The target was 2-oxo-4-hydroxy-4-carboxy-5-ureidoimidazoline decarboxylase from Vibrio.

Target sequence: MTHFSSCTPSSMSLNEFVDQFGEVYEHSPWIAKSSYQQGLSEKDDDIEFLHQRMAQVLIQADRNKQLGVICAHPDLAGRAAIEKQLSHSSHKEQAGAGLSQCTLEEFKLFTELNDRYKSRFNFPFIMAVRGANKAQIIDGFKTRIDNEPEFEFALALEEVNKIALFRLRDM

Starting nanobody binder, numbered sequentially along the chain: EVQLVESGGGLVQPGGSLRLSCAASGGTIDGSLWGWFRQAPGKEREFVAAIDERYNYIAYADSVKGRFTISADNSKNTAYLQMNSLKPEDTAVYYCAKPQEFSLIDWGQGTLVTVSS

This is the structural model for those sequences.
Amino acid sequence: MTHFSSCTPSSMSLNEFVDQFGEVYEHSPWIAKSSYQQGLSEKDDDIEFLHQRMAQVLIQADRNKQLGVICAHPDLAGRAAIEKQLSHSSHKEQAGAGLSQCTLEEFKLFTELNDRYKSRFNFPFIMAVRGANKAQIIDGFKTRIDNEPEFEFALALEEVNKIALFRLRDM
Amino acid sequence: EVQLVESGGGLVQPGGSLRLSCAASGGTIDGSLWGWFRQAPGKEREFVAAIDERYNYIAYADSVKGRFTISADNSKNTAYLQMNSLKPEDTAVYYCAKPQEFSLIDWGQGTLVTVSS
């Protein structure tokens, strides 16, 4: 059981909660808002418990809302990363995997991989890259491009929730 | 290295039932998503069902919806597929799949299900 270091979610107002947690899911503050509106308790002061509540909000949402959250994520090593237009959390995560330091050839490869993936599935490739290196990320693209579409969508949702958990653990 | 072992396949009459299991062991088991797939002779592998018990996510292929039920017990690192009202077209080798660290997919060896009179 691990609590947040600088806040107590169960004691927050809606506005405080959304200000603190609204960007845990990339550009999707509605997840934090919906989570709060279910009624927080002292159990939600535990990181894993609050994460489960937020993840459930995403999973119980309709397909269009789920797709919107997936599509809000930037490409790994994409143009936004090169032009330094990532959110703070996304920049930190990609820099940790070495994606802020791509050679021209690496950038071309990631661009091609991202484009192929989006062409096949109509949403961006999502991978929680904490602890990964570039080679592992490339292997992930190459493995997942051949997945059945419904399974790949489920996996993208799981990766979104994994990213959110890592972000919550940093708070 | 994580290993997946399917079991529970066999010969069954049309209209019958089987329960498949997939046990994961070894290595670091990451994530809570499981998938079941099947491959009939001469056909491509097709999606059957997926579950993420941690988040109560469940999906089925249209061809099995209402007849098959996927479940998982992540405390036992096991997924299940309850197959009811089996038809000859359900005859296939059934595979489980589980995403691993950095989204790599581990597959089981498969278990044969034969539905015939």
């Amino acid at each position: 059981m691990t609590h947040f270091s600088s806040c107590t979610p169960s004691s927050m107002s809606l506005n405080e909660f959304v200000d603190q947690f609204g960007e845990v899911y990339e550009h999707s503050p509605w997840i934090a808002k919906s989570s709060y509106q279910q009624g927080l308790s002292e159990k939600d002061d535990d990181i894993e418990f609050l994460h489960q509540r937020m993840a459930q909000v995403l999973i119980q949402a309709d397909r269009n809302k789920q797709l919107g959250v997936i599509c809000a994520h930037p490409d790994l090593a994409g143009r936004a990363a090169i032009e330094k237009q990532l959110s703070h959390s996304s920049h930190k995560e990609q820099a940790g995997a070495g994606l802020s330091q791509c050679t021209l050839e690496e950038f071309k490869l990631f661009t091609e991989l991202n484009d192929r993936y989006k062409s096949r599935f109509n949403f961006p490739f999502i991978m929680a890259v904490r602890g990964a290196n570039k080679a592992q990320i490339i292997d992930g693209f190459k493995t997942r491009i051949d997945n059945e579409p419904e399974f790949e969508f489920a996996l993208a949702l799981e990766e979104v929730n994994k990213i959110a958990l890592f972000r919550l653990r940093d708070m | 290295e994580v290993q997946l072992v399917e079991s529970g396949g066999g010969l069954v009459q049309p209209g019958g039932s089987l329960r498949l299991s997939c046990a994961a062991s070894g290595g670091t088991i990451d994530g809570s998503l499981w998938g079941w797939f099947r491959q009939a002779p001469g056909k491509e592998r097709e999606f059957v069902a997926a579950i993420d018990e941690r988040y109560n996510y469940i999906a089925y292929a249209d061809s099995v919806k209402g007849r098959f039920t996927i479940s998982a017990d992540n405390s036992k690192n096991t997924a299940y597929l309850q197959m009811n009202s089996l038809k000859p077209e359900d005859t296939a080798v059934y595979y489980c799949a589980k995403p691993q660290e950095f989204s790599l997919i581990d597959w089981g060896q498969g278990t044969l299900v034969t539905v015939s009179s």

All structures and binding effects described here were computed, not measured.

## Candidate 1: Y57K

The binder's Tyr57, in CDR2, rested against the target's Ile59, Ala154 and Leu157. The Y57K variant was predicted to bind far worse than the starting design, which remained the current lead. It could not be placed reliably on the target. A charged lysine was probably a poor replacement for an aromatic ring on this hydrophobic patch.

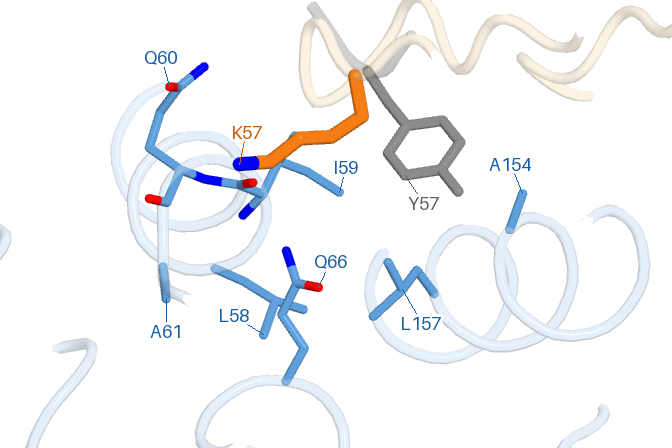
Y57K overlaid on the earlier pose near target Ile59, Ala154 and Leu157, with the old side chain gray, the new one orange and target residues blue. The close-ups each come from a single predicted structure, whose polar contacts are dashed; the description keeps to bonds found in a majority of the models.

## Candidate 2: R54S

Arg54 in CDR2 formed a salt bridge with target Glu48 and a backbone hydrogen bond with target Gln52. With R54S in place, the binder appeared in the model to roughly match the current lead, which was kept. Serine only grazed Gln52, suggesting that the arginine's contacts had contributed little.

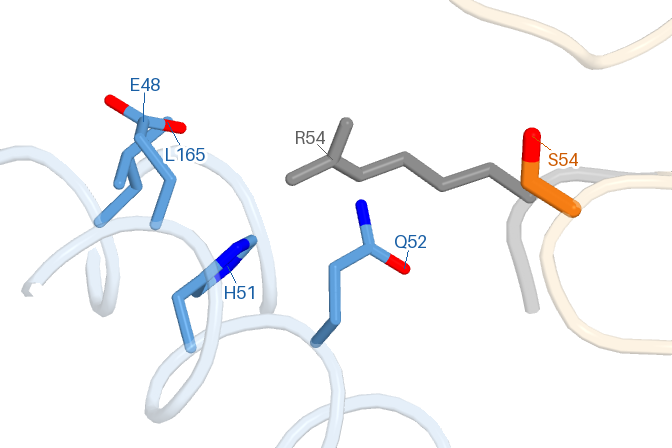
R54S with target Glu48, His51, Gln52 and Leu165.

## Candidate 3: I105D

Ile105 in CDR3 lay against target Thr143. Checked computationally, I105D looked like a large downgrade and was dropped. No dependable binding arrangement emerged. Aspartate may have put a charge where a nonpolar side chain was needed, near the target's Phe151 and Leu155.

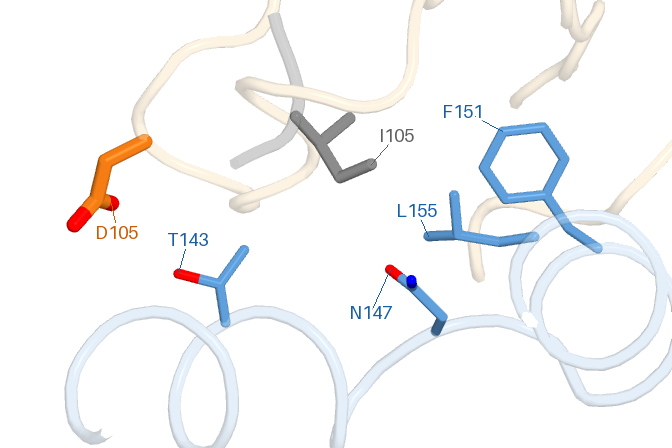
I105D overlaid on the earlier pose, with target Thr143, Asn147, Phe151 and Leu155.

## Candidate 4: L33F, Y55S, Y57D

Leu33 in CDR1 touched the target's Phe151, Ala154 and Leu155, with a backbone hydrogen bond to its Glu158. The binder's Tyr55 met target His51, Ala55 and Asn161, while Tyr57 covered the patch around target Ile59. The variant carrying L33F, Y55S and Y57D was predicted to bind far less strongly than the current lead and was discarded. Its position on the target was uncertain. A charge at 57 was again suspect, but the lost ring at 55 or added bulk at 33 could also have been responsible.

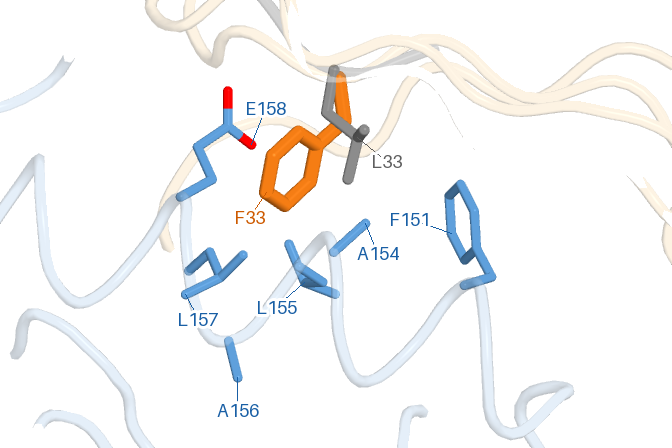
L33F overlaid on the earlier pose, with target Phe151 and Ala154 through Glu158.

## Candidate 5: L104R

Leu104 in CDR3 made only glancing contact with target Asp139 and Thr143. The L104R variant bound better in the prediction and became the current lead. Arginine had no persistent partner on the target, so the contacts did not explain the gain.

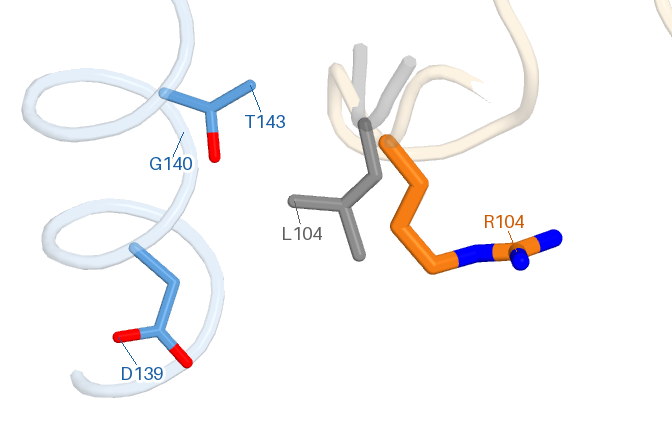
L104R with target Asp139, Gly140 and Thr143.

## Candidate 6: S32H, Y57F, F102W

In the current lead, Ser32 made a backbone hydrogen bond with target Glu158, and Tyr57 touched target Ala154. Phe102 in CDR3 sat against the target's Met127, Gly131, Ala132 and Gln136. With S32H, Y57F and F102W in place, the binder was predicted to fall far short of the current lead, and none was retained. All those contacts survived, and Trp102 added a hydrogen bond to the backbone of target Arg130. The contacts therefore did not account for the loss, and no single substitution could be blamed.

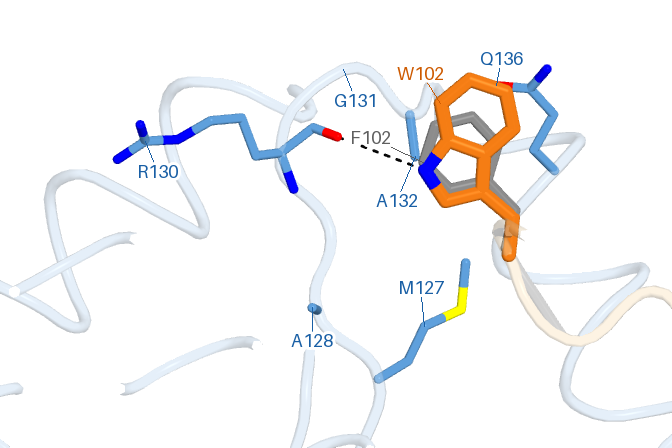
F102W with target Met127, Ala128, Arg130, Gly131, Ala132 and Gln136.

## Candidate 7: Y55H

Tyr55 in CDR2 now leaned on target Ala55 and Ile59. In the calculation, Y55H looked like a downgrade and was set aside. Histidine kept no regular contact with the target, perhaps because its smaller, more polar ring covered this helical surface less well.

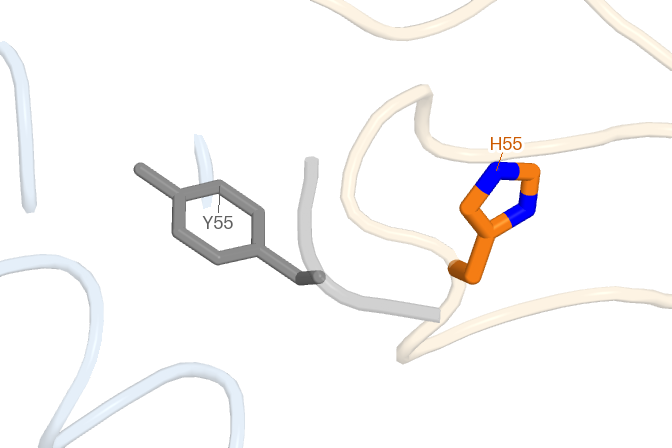
Y55H with the old binder overlaid on the new pose and no target residue near enough to draw.

## Candidate 8: G31S, S32N, P99K

In CDR1, Gly31 brushed target Glu158, and Ser32 bonded to it through the backbone. Pro99 in CDR3 touched target Phe151 and Leu155. The variant with G31S, S32N and P99K was predicted to bind far more strongly than the current lead and replaced it.

Ser31 hydrogen-bonded to Glu158, and Asn32 kept the backbone bond. Lys99 lay along target Leu155 and formed salt bridges with target Glu158 and Glu159, though it came near target Lys162. The binder's Tyr55 and Ser103 gained hydrogen bonds to target His51 and Glu159, respectively, while its Leu33 lost the backbone bond to Glu158. Supplying donors and a positive charge to the two glutamates plausibly helped, but the substitutions were not tested separately.

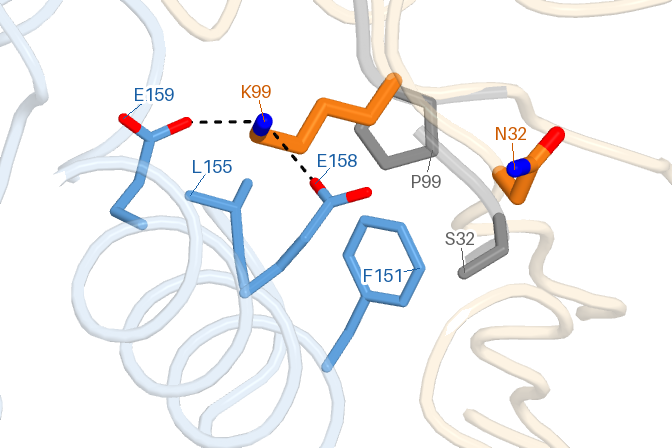
P99K and S32N with target Phe151, Leu155, Glu158 and Glu159.

## Candidate 9: F102H, S103G

Phe102 contacted the target's Gly131, Ala132 and Gln136, and Ser103 hydrogen-bonded to its Arg144 and Glu159. The variant with F102H and S103G was expected to bind far worse, so the current lead stood. His102 retained only Gln136, and Gly103 made faint contacts with neither hydrogen bond. The binder's Phe47 also came away from target Phe151. Reduced hydrophobic coverage, the missing hydroxyl or a more flexible CDR3 could each have contributed.

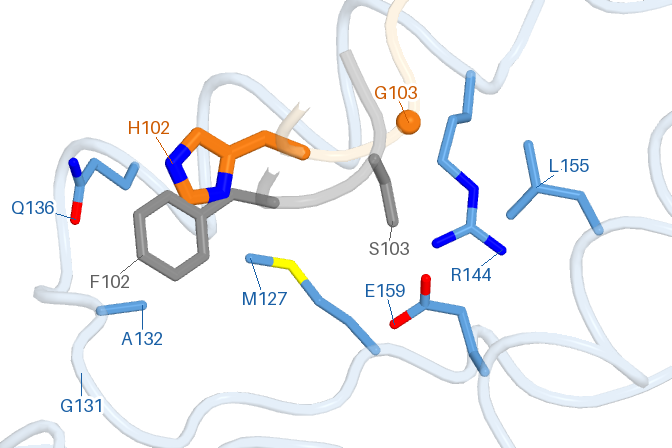
F102H and S103G with target Met127, Gly131, Ala132, Gln136, Arg144, Leu155 and Glu159.

## Candidate 10: T28D, D52S

Thr28 in CDR1 had no lasting target contact, and Asp52 in CDR2 sat near the similarly charged target Glu158. With T28D and D52S in place, the binder was predicted to outbind the current lead, and both were carried forward.

Asp28 formed a salt bridge with target Lys162, and Ser52 hydrogen-bonded to Glu158. The binder's Asp30 gained contact with target Leu165 and a salt bridge with target Arg169. Its Lys99 lost the bridge to Glu158, and its Ser103 lost the bond to target Glu159. Both substitutions appeared to improve the charge match, one adding an attraction and the other removing a repulsion, though their shares were unknown.

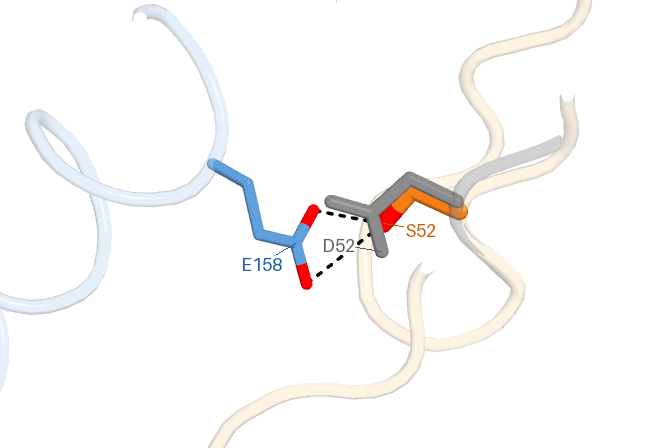
D52S with target Glu158.

## Candidate 11: D28Y, L33N, K99R

Asp28 paired with target Lys162, Leu33 touched the target's Phe151, Ala154, Leu155 and Glu158, and Lys99 bridged to its Glu159. Modelled together, D28Y, L33N and K99R looked like a large downgrade and were rejected. Tyr28 found no stable partner, Asn33 kept only Glu158, and the binder's Asp30 and Ser31 lost interactions too. Arg99 bridged to both glutamates, so the losses in CDR1 seemed the likelier cause, although this was not isolated.

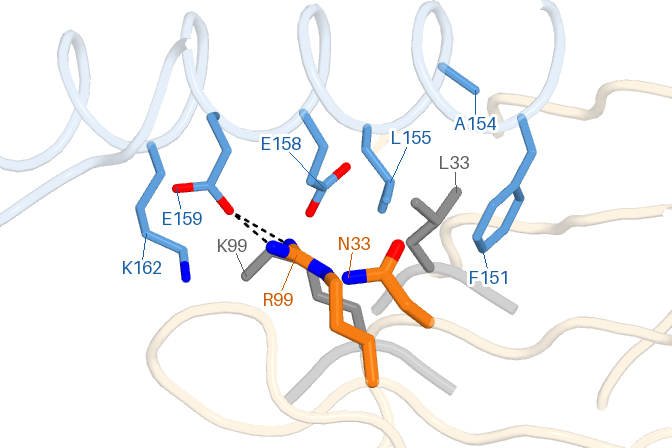
K99R and L33N with target Phe151, Ala154, Leu155, Glu158, Glu159 and Lys162.

## Candidate 12: L33Q

Leu33 lay against the target's Phe151, Ala154, Leu155 and Glu158. The L33Q variant was predicted to bind less strongly than the current lead and was not adopted. Glutamine still touched Leu155 and Glu158 and hydrogen-bonded to the Ala154 backbone, but it lost Phe151. The new polar bond apparently did not repay the lost hydrophobic contact.

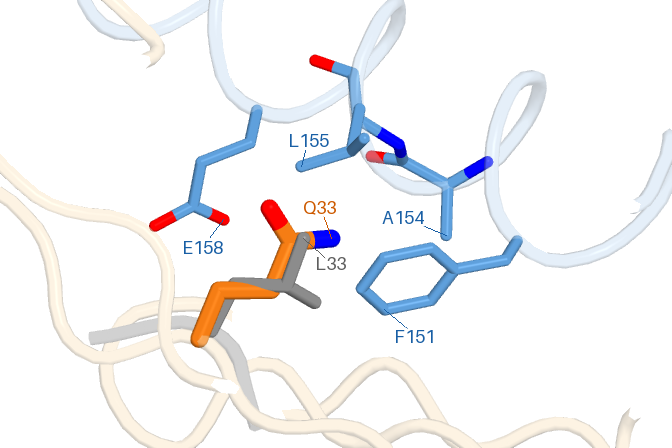
L33Q with target Phe151, Ala154, Leu155 and Glu158.

## Candidate 13: S31R

Ser31 touched target Glu158 and hydrogen-bonded to it. The S31R variant was computed to bind worse, leaving the current lead unchanged. Despite its complementary charge, arginine hardly reached Glu158, and the binder's Asp28 and Asp30 lost their salt bridges. The long side chain may have displaced CDR1.

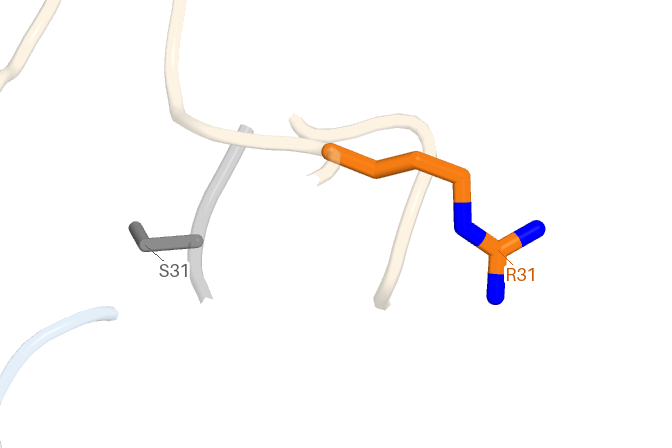
S31R with the old binder overlaid on the new pose and no target residue near enough to draw.

## Candidate 14: D30N, S103P

Asp30 touched the target's Lys162 and Leu165 and bridged to its Arg169. Ser103 hydrogen-bonded to target Arg144 and touched target Leu155 and Glu159. With D30N and S103P in place, the binder was predicted to underperform the current lead, and neither was kept. Asn30 disengaged, and the binder's Asp28 and Ser31 lost their interactions as well. Pro103 kept its neighbors and added target Met127, but lacked the hydrogen bond. Either the missing charge or the missing hydroxyl could have mattered.

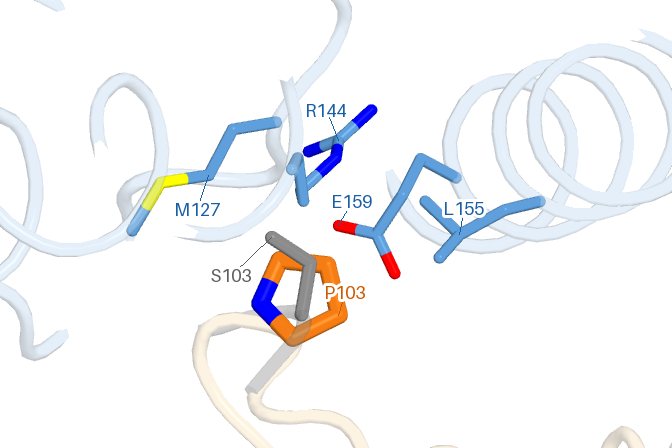
S103P with target Met127, Arg144, Leu155 and Glu159.

## Candidate 15: R54K

Arg54 retained its bridge to target Glu48 and backbone bond to target Gln52, but also lay near target Arg169. Checked computationally, R54K looked like a wash, and the current lead stayed. Lysine kept the backbone bond while both the attraction and the repulsion disappeared, and the binder's Tyr55 lost its hydrogen bond to target His51. As with serine, the side chain at 54 seemed to matter little.

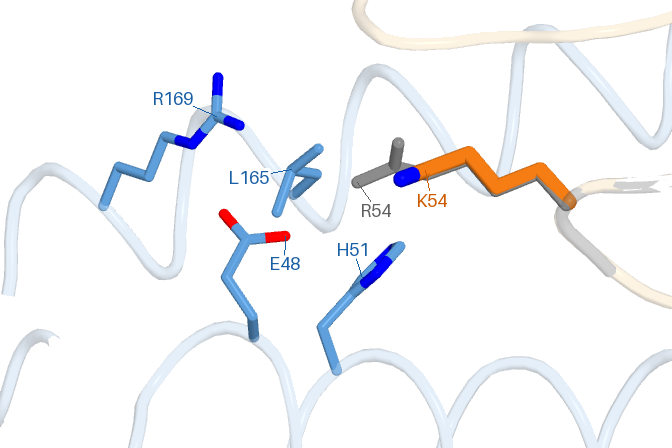
R54K with target Glu48, His51, Leu165 and Arg169.

## Final design and target preferences

Candidate 10 was the best overall, carrying T28D, G31S, S32N, D52S, P99K and L104R. It was predicted to bind far better than the starting design, with a confidently modelled interface.

Final sequence: EVQLVESGGGLVQPGGSLRLSCAASGGDIDSNLWGWFRQAPGKEREFVAAISERYNYIAYADSVKGRFTISADNSKNTAYLQMNSLKPEDTAVYYCAKKQEFSRIDWGQGTLVTVSS

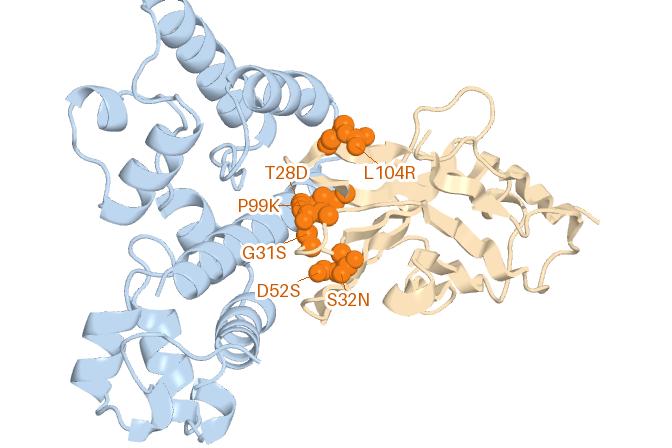
The final complex, with the target pale blue, the binder pale orange and side chains that differ from the start as orange spheres.

The predictions favored hydrophobic coverage of the target helix bearing Phe151, Ala154 and Leu155, supplied by the binder's Leu33, Ile105 and framework Phe37 and Phe47. They also favored keeping binder Tyr55 and Tyr57 against the surface around target His51, Ala55 and Ile59, and binder Phe102 against the target loop around Gly131.

Along the same helix, the preferred designs matched the target's charges. Target Glu158 took small hydrogen-bond donors at binder positions 31 and 52, and target Glu159 took a positive side chain at 99. Target Lys162 and Arg169 paired with aspartates at binder positions 28 and 30, and target Arg144 with serine at 103. Several of these preferences rested on combined substitutions. Binder position 54 tolerated change, and arginine at 104 was favored without an evident contact.

The predictions argued against lysine or aspartate at 57, aspartate at 105, polar side chains at 33, histidine at 55 and a long arginine at 31. Extra hydrogen bonds did not by themselves improve predicted binding, particularly when they came at the cost of hydrophobic contact.